Biochemist: The target is a transferase from Eubacteriales.

Target sequence: MLEYSPVTSWHDTEKYPVVSPSAFIHETAILIGNIIIEDDVIIHPGAIIRADEGSPITIGKGTNVQDGVIMHCLLGSSIDIGSNCSIAHGAVIHGPCRVGDNCFIGFNAVLLKAELGSGSFVSHCALVTEVSVGDNKYVPPSAIIDMPTKALHLVNTTNSHFEFSRDVLGANEELRNGYRLQERTDMKHVFSIVHNTGNTYTHSKKSGTG

Starting minibinder: MELFDEALRAYRRRGGSGPVDPRIDAILRRHFSRARSDAEAEEAYERAYDELEAAGIAPQQYRHLIQLYVIQLRARRR

In silico complex, binder last:
């Protein structure tokens, strides 16, 4: 579901998501307002992305946004997600945030007022808040990175982290292609049956699920 | 056109939102204007889908509008 942002005292213009034709957005995902979805992005069921205070949320090419992810930004508070990132189940990103390319953000992780350099890996249930994390850094499970000294002392990602992230990206690329093909095929069948029966409500109930 | 406006109103009633590129009308009308059989409709859909993507229009985003309009275009066949 894509929706306009409301007119408010902060911004006198409605904004609507701009979505690349090569992206796939599950019908149960909710995208509101000033959102830019680049090429080859997949957005999974129940994700909520809300840019309704004027500032943009941008999701870079090839990034996957998994089930139940929440992104929100405030006035003057953008979110920039780089290319080929994985934002895993239930993660919360609240702006201002900048995430570089090739990052992994783990299950139920929270980014708040955070910068994350390219190639970095945030483990499950970690909190990264009010800091800048460099390139290729590893945030351990359940870690609280809330001070510059903690961010500076993070160790680098390993080949194991890179291989895991690459596998997640590969799986999501295949899913995006599969869901897009399924939906395109279902739509084609809807058009085929109109001529034969004149009344096809039974068939149309399946086209929305892919 | 009148058919496209009707499809667009039906789309809005079903909760469809956002700006609608007027090229959707022209692209769908051109590809479906001579589609008489189901096989021709499937071919027309594939060509229209590819042209919409090439124009930067996400067909999946407008799938319900496309469905509503194509049904009307096929019913007229003119």
């Amino acid at each position: 579901m894509l929706e306009y942002s409301p007119v408010t005292s902060w911004h006198d213009t409605e904004k609507y998501p701009v979505v690349s034709p090569s992206a796939f957005i599950h019908e149960t995902a909710i995208l509101i307002g000033n959102i830019i979805i680049e090429d080859d992005v997949i957005i999974h069921p129940g994700a909520i992305i809300r840019a309704d205070e004027g500032s943009p949320i941008t999701i870079g090419k090839g990034t996957n946004v998994q089930d139940g992810v929440i992104m929100h930004c405030l006035l003057g508070s953008s979110i920039d997600i780089g290319s080929n990132c994985s934002i895993a189940h239930g993660a919360v990103i609240h702006g201002p945030c900048r995430v570089g390319d090739n990052c992994f953000i783990g299950f139920n992780a929270v980014l708040l007022k955070a910068e994350l350099g390219s190639g970095s890996f945030v483990s499950h249930c970690a909190l990264v808040t009010e800091v800048s994390v460099g390139d290729n850094k590893y945030v351990p499970p359940s870690a609280i990175i809330d001070m510059p000294t903690k961010a500076l002392h993070l160790v680098n990602t390993t080949n194991s982290h890179f291989e895991f992230s690459r596998d997640v990206l590969g799986a999501n690329e295949e899913l995006r292609n599969g869901y897009r093909l399924q939906e395109r095929t279902d739509m084609k069948h809807v058009f085929s049956i109109v001529h034969n029966t004149g009344n096809t409500y039974t068939h149309s109930k399946k086209s929305g699920t892919g | 056109m009148e058919l496209f406006d009707e499809a667009l109103r039906a789309y809005r009633r079903r909760g469809g939102s956002g700006p609608v590129d007027p090229r959707i009308d022209a692209i769908l009308r051109r590809h479906f204007s001579r589609a008489r059989s189901d096989a021709e409709a499937e071919e027309a859909y594939e060509r229209a889908y590819d042209e919409l993507e090439a124009a930067g229009i996400a067909p999946q985003q407008y799938r319900h509008l496309i469905q509503l309009y194509v049904i009307q275009l096929r019913a007229r066949r003119r």

Structural biologist: Every structure and binding outcome here is a computer prediction, with no laboratory measurement behind it.

Biochemist: What does changing the binder's arginine 74 to glutamine, in helix 4, do?

Structural biologist: The mutant ranks about the same, so the baseline stays. Arg74 hydrogen-bonds to the backbone of the target's Phe191, while the shorter glutamine makes no lasting contact. Binder Tyr45 also leaves target Arg184. Apparently that hydrogen bond contributes little.

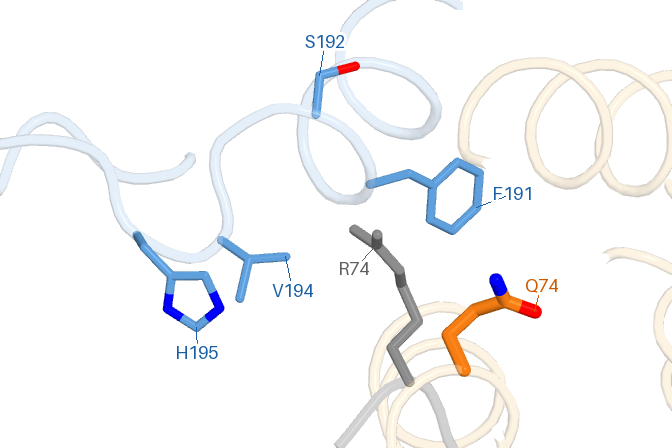
Arginine 74 to glutamine near the target's Phe191 and Val194, with the old side chain gray, the new one orange and target residues blue. These views use one predicted model apiece and draw its polar contacts as dashes; the description keeps to bonds found in a majority of the models.

Biochemist: And alanine 58 to isoleucine, in the loop before helix 4?

Structural biologist: It ranks worse. Ala58 rests against the target's Pro21, and with isoleucine the model is unsure where the binder sits. A branched side chain may be too bulky there.

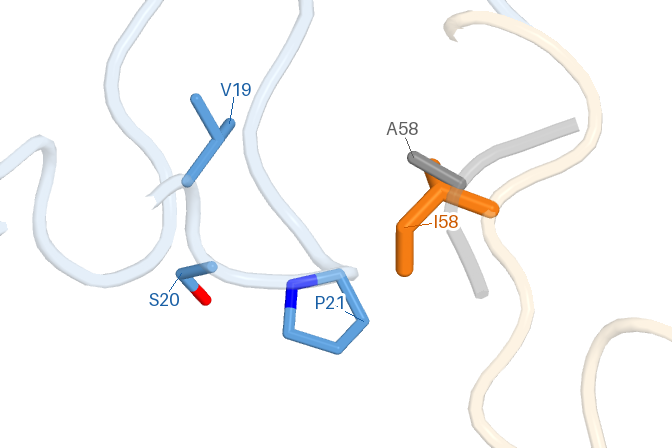
Alanine 58 to isoleucine beside target Val19 and Pro21.

Biochemist: Suppose we combine tyrosine 49 to glutamine, glutamine 60 to tyrosine and glutamine 61 to tryptophan.

Structural biologist: That is predicted to impair binding severely. In the baseline, Tyr49 lies against target Arg184, Gln60 against Phe24 and Glu183, and Gln61 against Leu2. The mutant has no reliable placement. Losing a ring on helix 3 or crowding helix 4 with new ones could each be responsible.

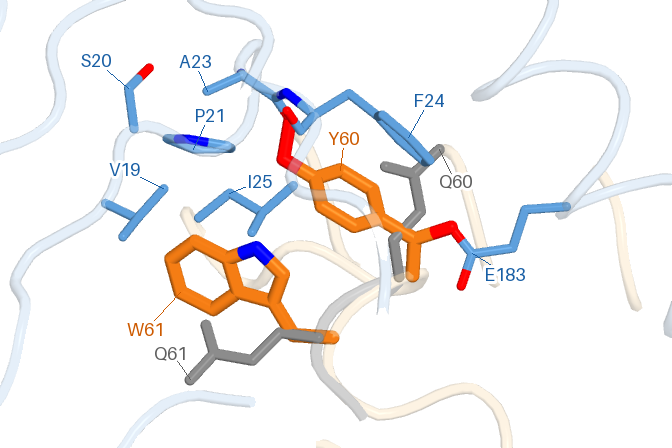
Glutamine 60 to tyrosine and glutamine 61 to tryptophan near target Phe24 and Glu183.

Biochemist: How about glycine 18 to proline?

Structural biologist: This mutant is less likely to bind, by the model, and its position is uncertain. Gly18 only grazes the target's Tyr4 and Tyr16, so contacts explain little. Its loop may need the backbone freedom of glycine.

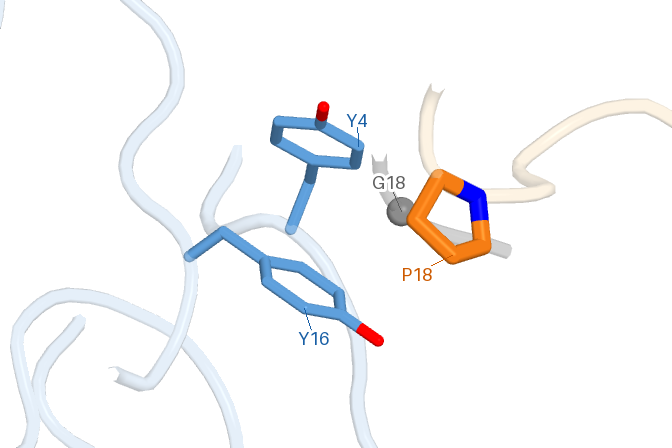
Glycine 18 to proline near target Tyr4 and Tyr16.

Biochemist: What about proline 19 to methionine, isoleucine 57 to methionine and glutamine 61 to threonine?

Structural biologist: Together they rank far lower, with no dependable binding arrangement. The loop residues Pro19 and Ile57 respectively lean on target Tyr16 and skim Pro21, while Gln61 meets Leu2. Giving up proline's rigid ring might loosen its loop, but the mutations' effects can't be separated.

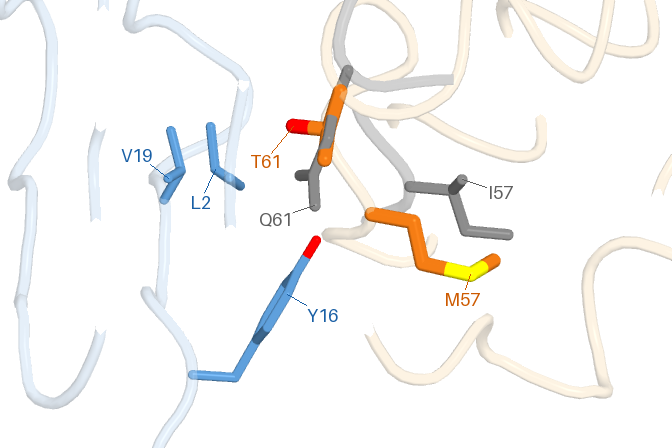
Glutamine 61 to threonine and isoleucine 57 to methionine near target Leu2, Tyr16 and Val19.

Biochemist: Take aspartate 38 to tyrosine, aspartate 50 to glycine and isoleucine 71 to leucine.

Structural biologist: The set is computed to be very unfavorable, and the model cannot settle on a complex. In the baseline, Asp38 touches target Ser192 and hydrogen-bonds to Asn196, Asp50 forms a salt bridge with Arg184, and Ile71 contacts Val194. Glycine cannot make that bridge and may also destabilize helix 3.

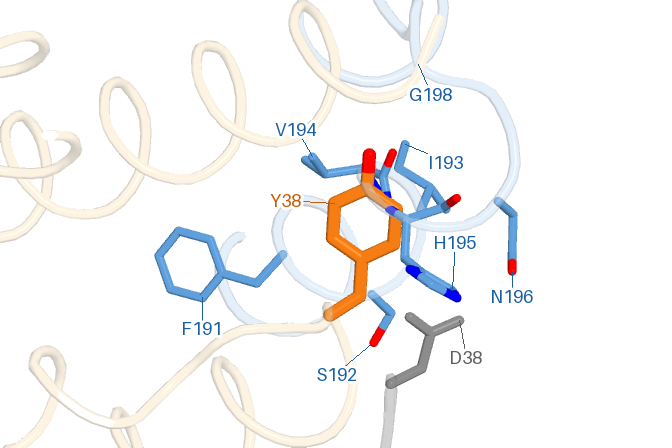
Aspartate 38 to tyrosine, overlaid on the baseline pose, near target Ser192 and Asn196.

Biochemist: And tyrosine 49 to tryptophan, isoleucine 57 to glycine, alanine 58 to serine and glutamine 60 to aspartate?

Structural biologist: The mutant ranks much worse and cannot be positioned with confidence. It alters the residues facing the target's Arg184, Pro21 and Phe24. Aspartate at 60 would also bring negative charge near target Glu183, though repulsion is only one possible cause.

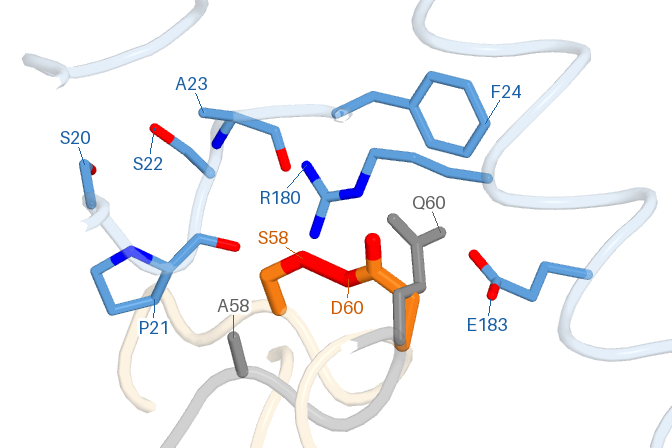
Glutamine 60 to aspartate and alanine 58 to serine near target Pro21, Phe24 and Glu183.

Biochemist: What follows from glycine 18 to phenylalanine, glutamate 42 to valine and arginine 63 to methionine?

Structural biologist: Binding is predicted to be badly impaired, with no convincing complex. Arg63, on helix 4, forms salt bridges with target Glu27 and Glu183, which neutral methionine cannot do. The mutant also replaces Glu42, lying against target Lys188, and the flexible Gly18, so the cause remains open.

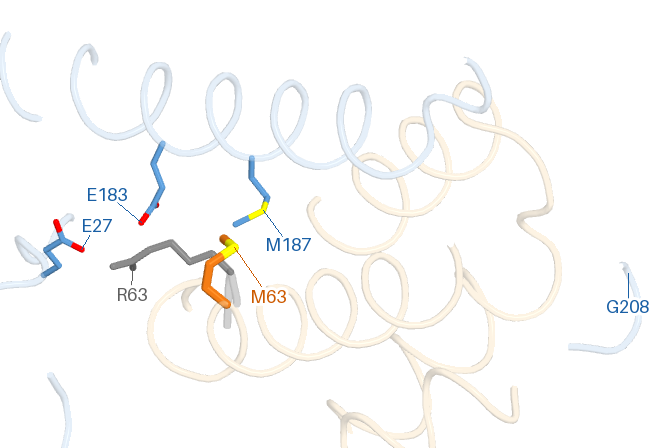
Arginine 63 to methionine near target Glu27, Glu183 and Met187.

Biochemist: How does proline 59 to arginine fare, at the start of helix 4?

Structural biologist: It ranks better and becomes the baseline. Proline merely brushes target Pro21. Arginine reaches a salt bridge with Glu183, hydrogen-bonds to the backbone of Ala23 and lies against Phe24. These gains seem to outweigh the like charge of nearby target Arg180. The binder also shifts: Ala58 leaves Pro21, and Gln60 trades Phe24 and Glu183 for Leu2.

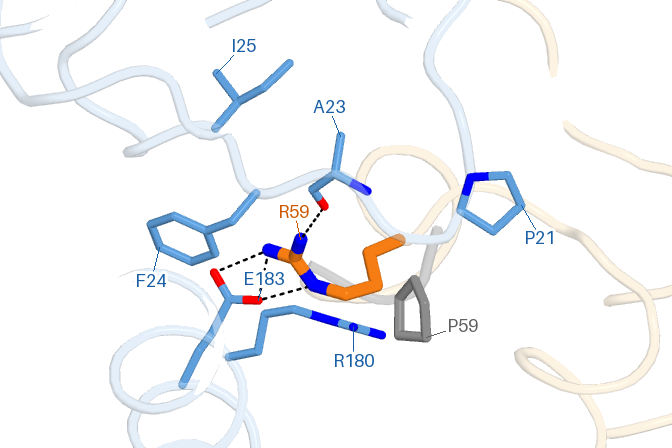
Proline 59 to arginine among target Ala23, Phe24, Arg180 and Glu183.

Biochemist: What of tyrosine 49 to tryptophan, alanine 58 to threonine and valine 70 to phenylalanine?

Structural biologist: Against the new baseline, they rank far lower, leaving the docking uncertain. Tyr49 contacts target Arg184, Ala58 now meets Val19, and Val70 sits against Val190 and Phe191. Each replacement is larger, so crowding is plausible.

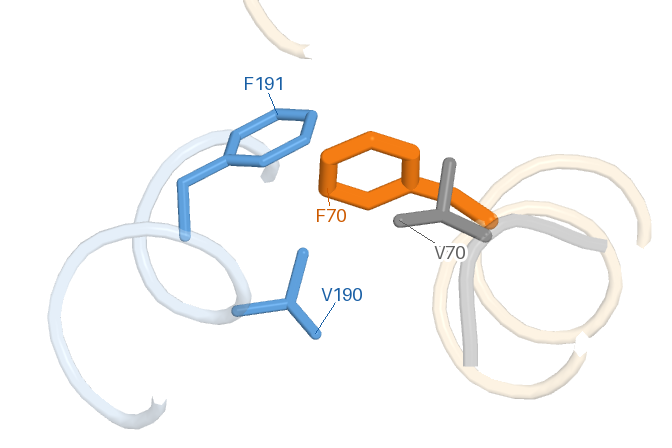
Valine 70 to phenylalanine, overlaid on the baseline pose, beside target Val190 and Phe191.

Biochemist: Consider serine 17 to arginine, glutamate 46 to aspartate and valine 70 to serine.

Structural biologist: The combination is predicted to improve binding, and all three mutations carry forward. Asp46, on helix 3, preserves the salt bridges with target Arg184 and Lys188. Arg17 keeps the backbone hydrogen bond to Tyr16 but loses the bond to Leu2, and Ser70 retains Phe191 but not Val190. Elsewhere, binder His64 gains contact with Met187, and Glu42 loses a salt bridge to Lys188. These contacts don't clearly explain the improvement.

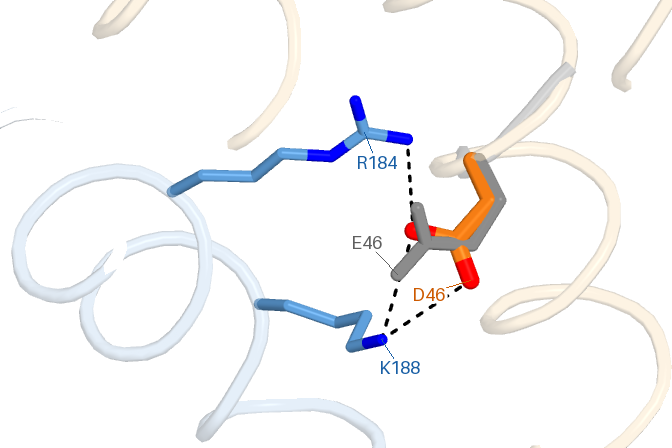
Glutamate 46 to aspartate beside target Arg184 and Lys188.

Biochemist: And leucine 8 to alanine, in helix 1?

Structural biologist: That mutant is far less likely to bind, by the model, which finds no trustworthy placement. Leu8 has no persistent contact with the target, so I suspect its hydrophobic bulk supports the binder's own fold.

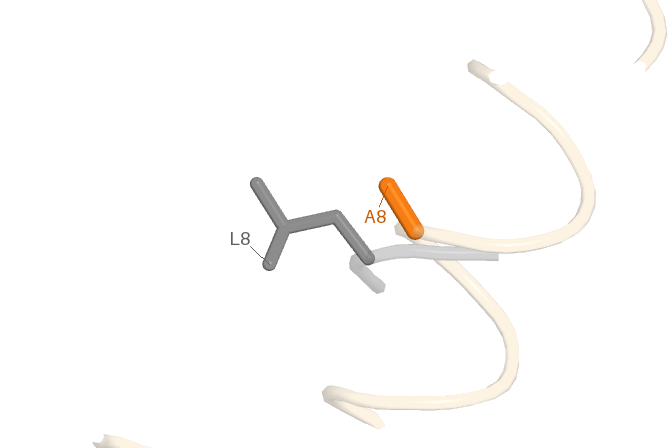
Leucine 8 to alanine, with no target residue near enough to show.

Biochemist: What happens with proline 19 to alanine, aspartate 38 to leucine, tyrosine 45 to alanine and aspartate 50 to isoleucine?

Structural biologist: The mutant ranks far worse, with its orientation unresolved. Tyr45, on helix 3, spreads across target Arg184, Met187, Lys188 and Phe191, a surface alanine could hardly cover. Asp50's bridging charge and Pro19's ring against Tyr16 go too, while Asp38 by now only grazes Phe191. No single mutation can be blamed.

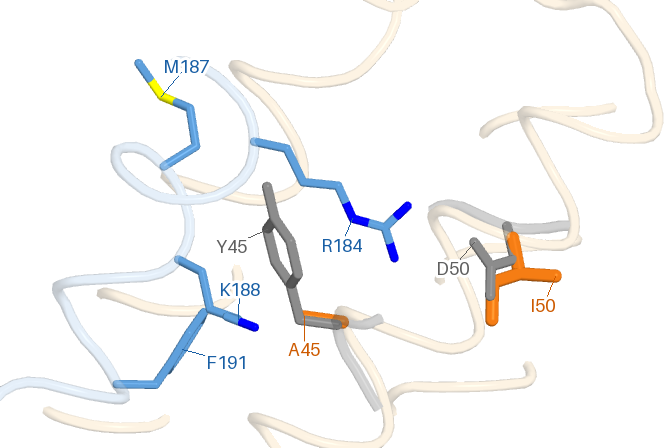
Tyrosine 45 to alanine and aspartate 50 to isoleucine, overlaid on the baseline pose, near target Arg184, Met187, Lys188 and Phe191.

Biochemist: What about tyrosine 45 to threonine alone?

Structural biologist: It is computed to be unfavorable. Threonine still touches target Met187 and Lys188, but loses Phe191 and Arg184, including the hydrogen bond to Arg184's backbone. Binder Tyr49 replaces His64 against Met187, and Arg63 settles against Glu27, apparently without compensating. The position seems to need a broad side chain.

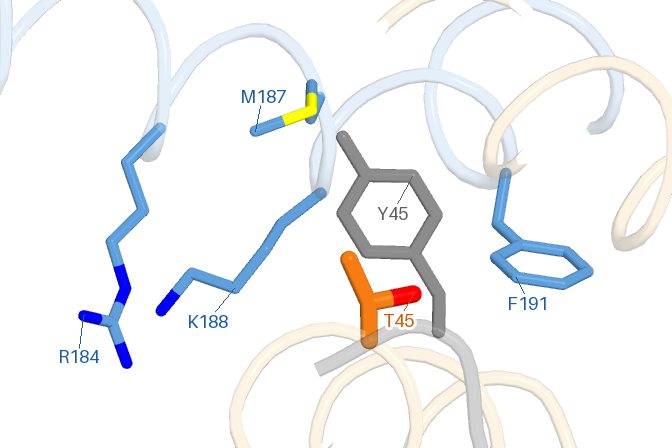
Tyrosine 45 to threonine facing target Arg184, Met187, Lys188 and Phe191.

Biochemist: And alanine 41 to leucine, aspartate 46 to alanine and histidine 64 to phenylalanine?

Structural biologist: They rank much lower, and the predicted complex is unreliable. Alanine cannot keep Asp46's salt bridges to target Arg184 and Lys188. Leucine might also crowd Phe191, which Ala41 already touches, and the ring against Met187 changes at 64. Any of these could contribute.

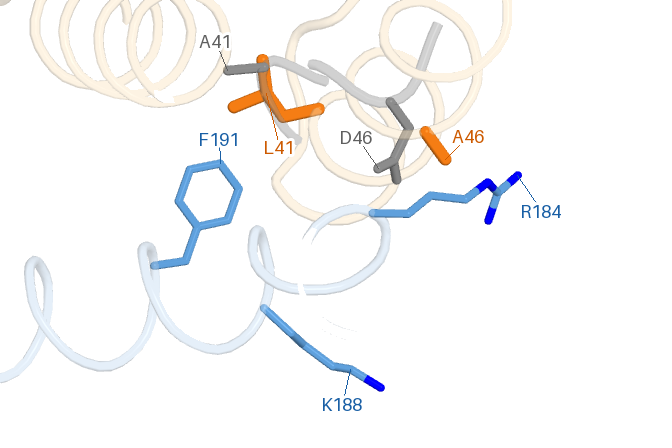
Aspartate 46 to alanine and alanine 41 to leucine near target Arg184, Lys188 and Phe191.

Biochemist: How about phenylalanine 32 to threonine, aspartate 38 to asparagine, tyrosine 45 to phenylalanine and glutamine 67 to lysine?

Structural biologist: This mutant ranks higher and becomes the baseline. Phe45 covers the same target residues as tyrosine without the hydrogen bond, suggesting the ring is what matters. Thr32, on helix 2, reaches Phe191, which Phe32 no longer held. Lys67 contacts Val190 instead of Met187, and Asn38 skims Ser192 and Asn196.

The binder shifts as well. Its Tyr49 gains Met187, and Arg59 adds contact with Arg180 and a hydrogen bond to Pro21's backbone. Asp46 loses its backbone hydrogen bond to Arg184, His64 leaves Met187, and Arg63 fits less closely against Glu183 while keeping the salt bridge. The credit belongs to the set.

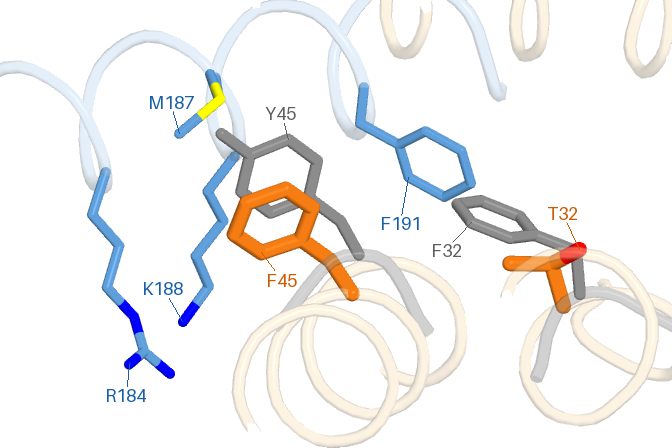
Tyrosine 45 to phenylalanine and phenylalanine 32 to threonine, with the old binder overlaid on the new pose, near target Arg184, Met187, Lys188 and Phe191.

Biochemist: Which design is best overall?

Structural biologist: That one. It ranks far better than the start, and its interface is predicted with confidence.

Final sequence: MELFDEALRAYRRRGGRGPVDPRIDAILRRHTSRARSNAEAEEAFDRAYDELEAAGIARQQYRHLIKLYSIQLRARRR

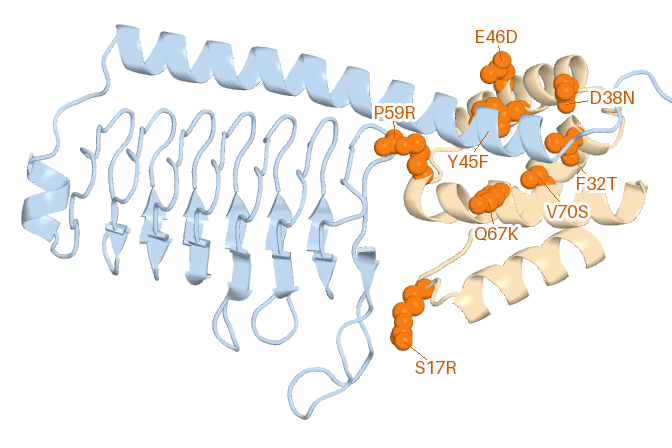
The final complex, with the target pale blue, the binder pale orange and side chains that differ from the start as orange spheres.

Biochemist: So what does this target want from a binder?

Structural biologist: The predictions favor binder helices 3 and 4 lying against the target's helix from Arg180 to Val194. At binder position 45 they favor an aromatic ring spanning Arg184, Met187, Lys188 and Phe191, with Tyr49 alongside. Acidic residues at 46, 50 and 53 complement the target's Lys188, Arg184 and Arg180, while arginines at 59 and 63 pair with Glu183. Arg59 is the only gain shown by a mutation on its own. Small residues at 32, 41 and 70 fit around Phe191, and the loop from 17 to 19 holds Tyr16.

The predictions disfavor shrinking the ring at 45, trimming Leu8, or placing proline at 18 or isoleucine at 58. Removing the paired charges or adding bulk near Phe191 also looks risky, though that evidence comes only from combined mutations.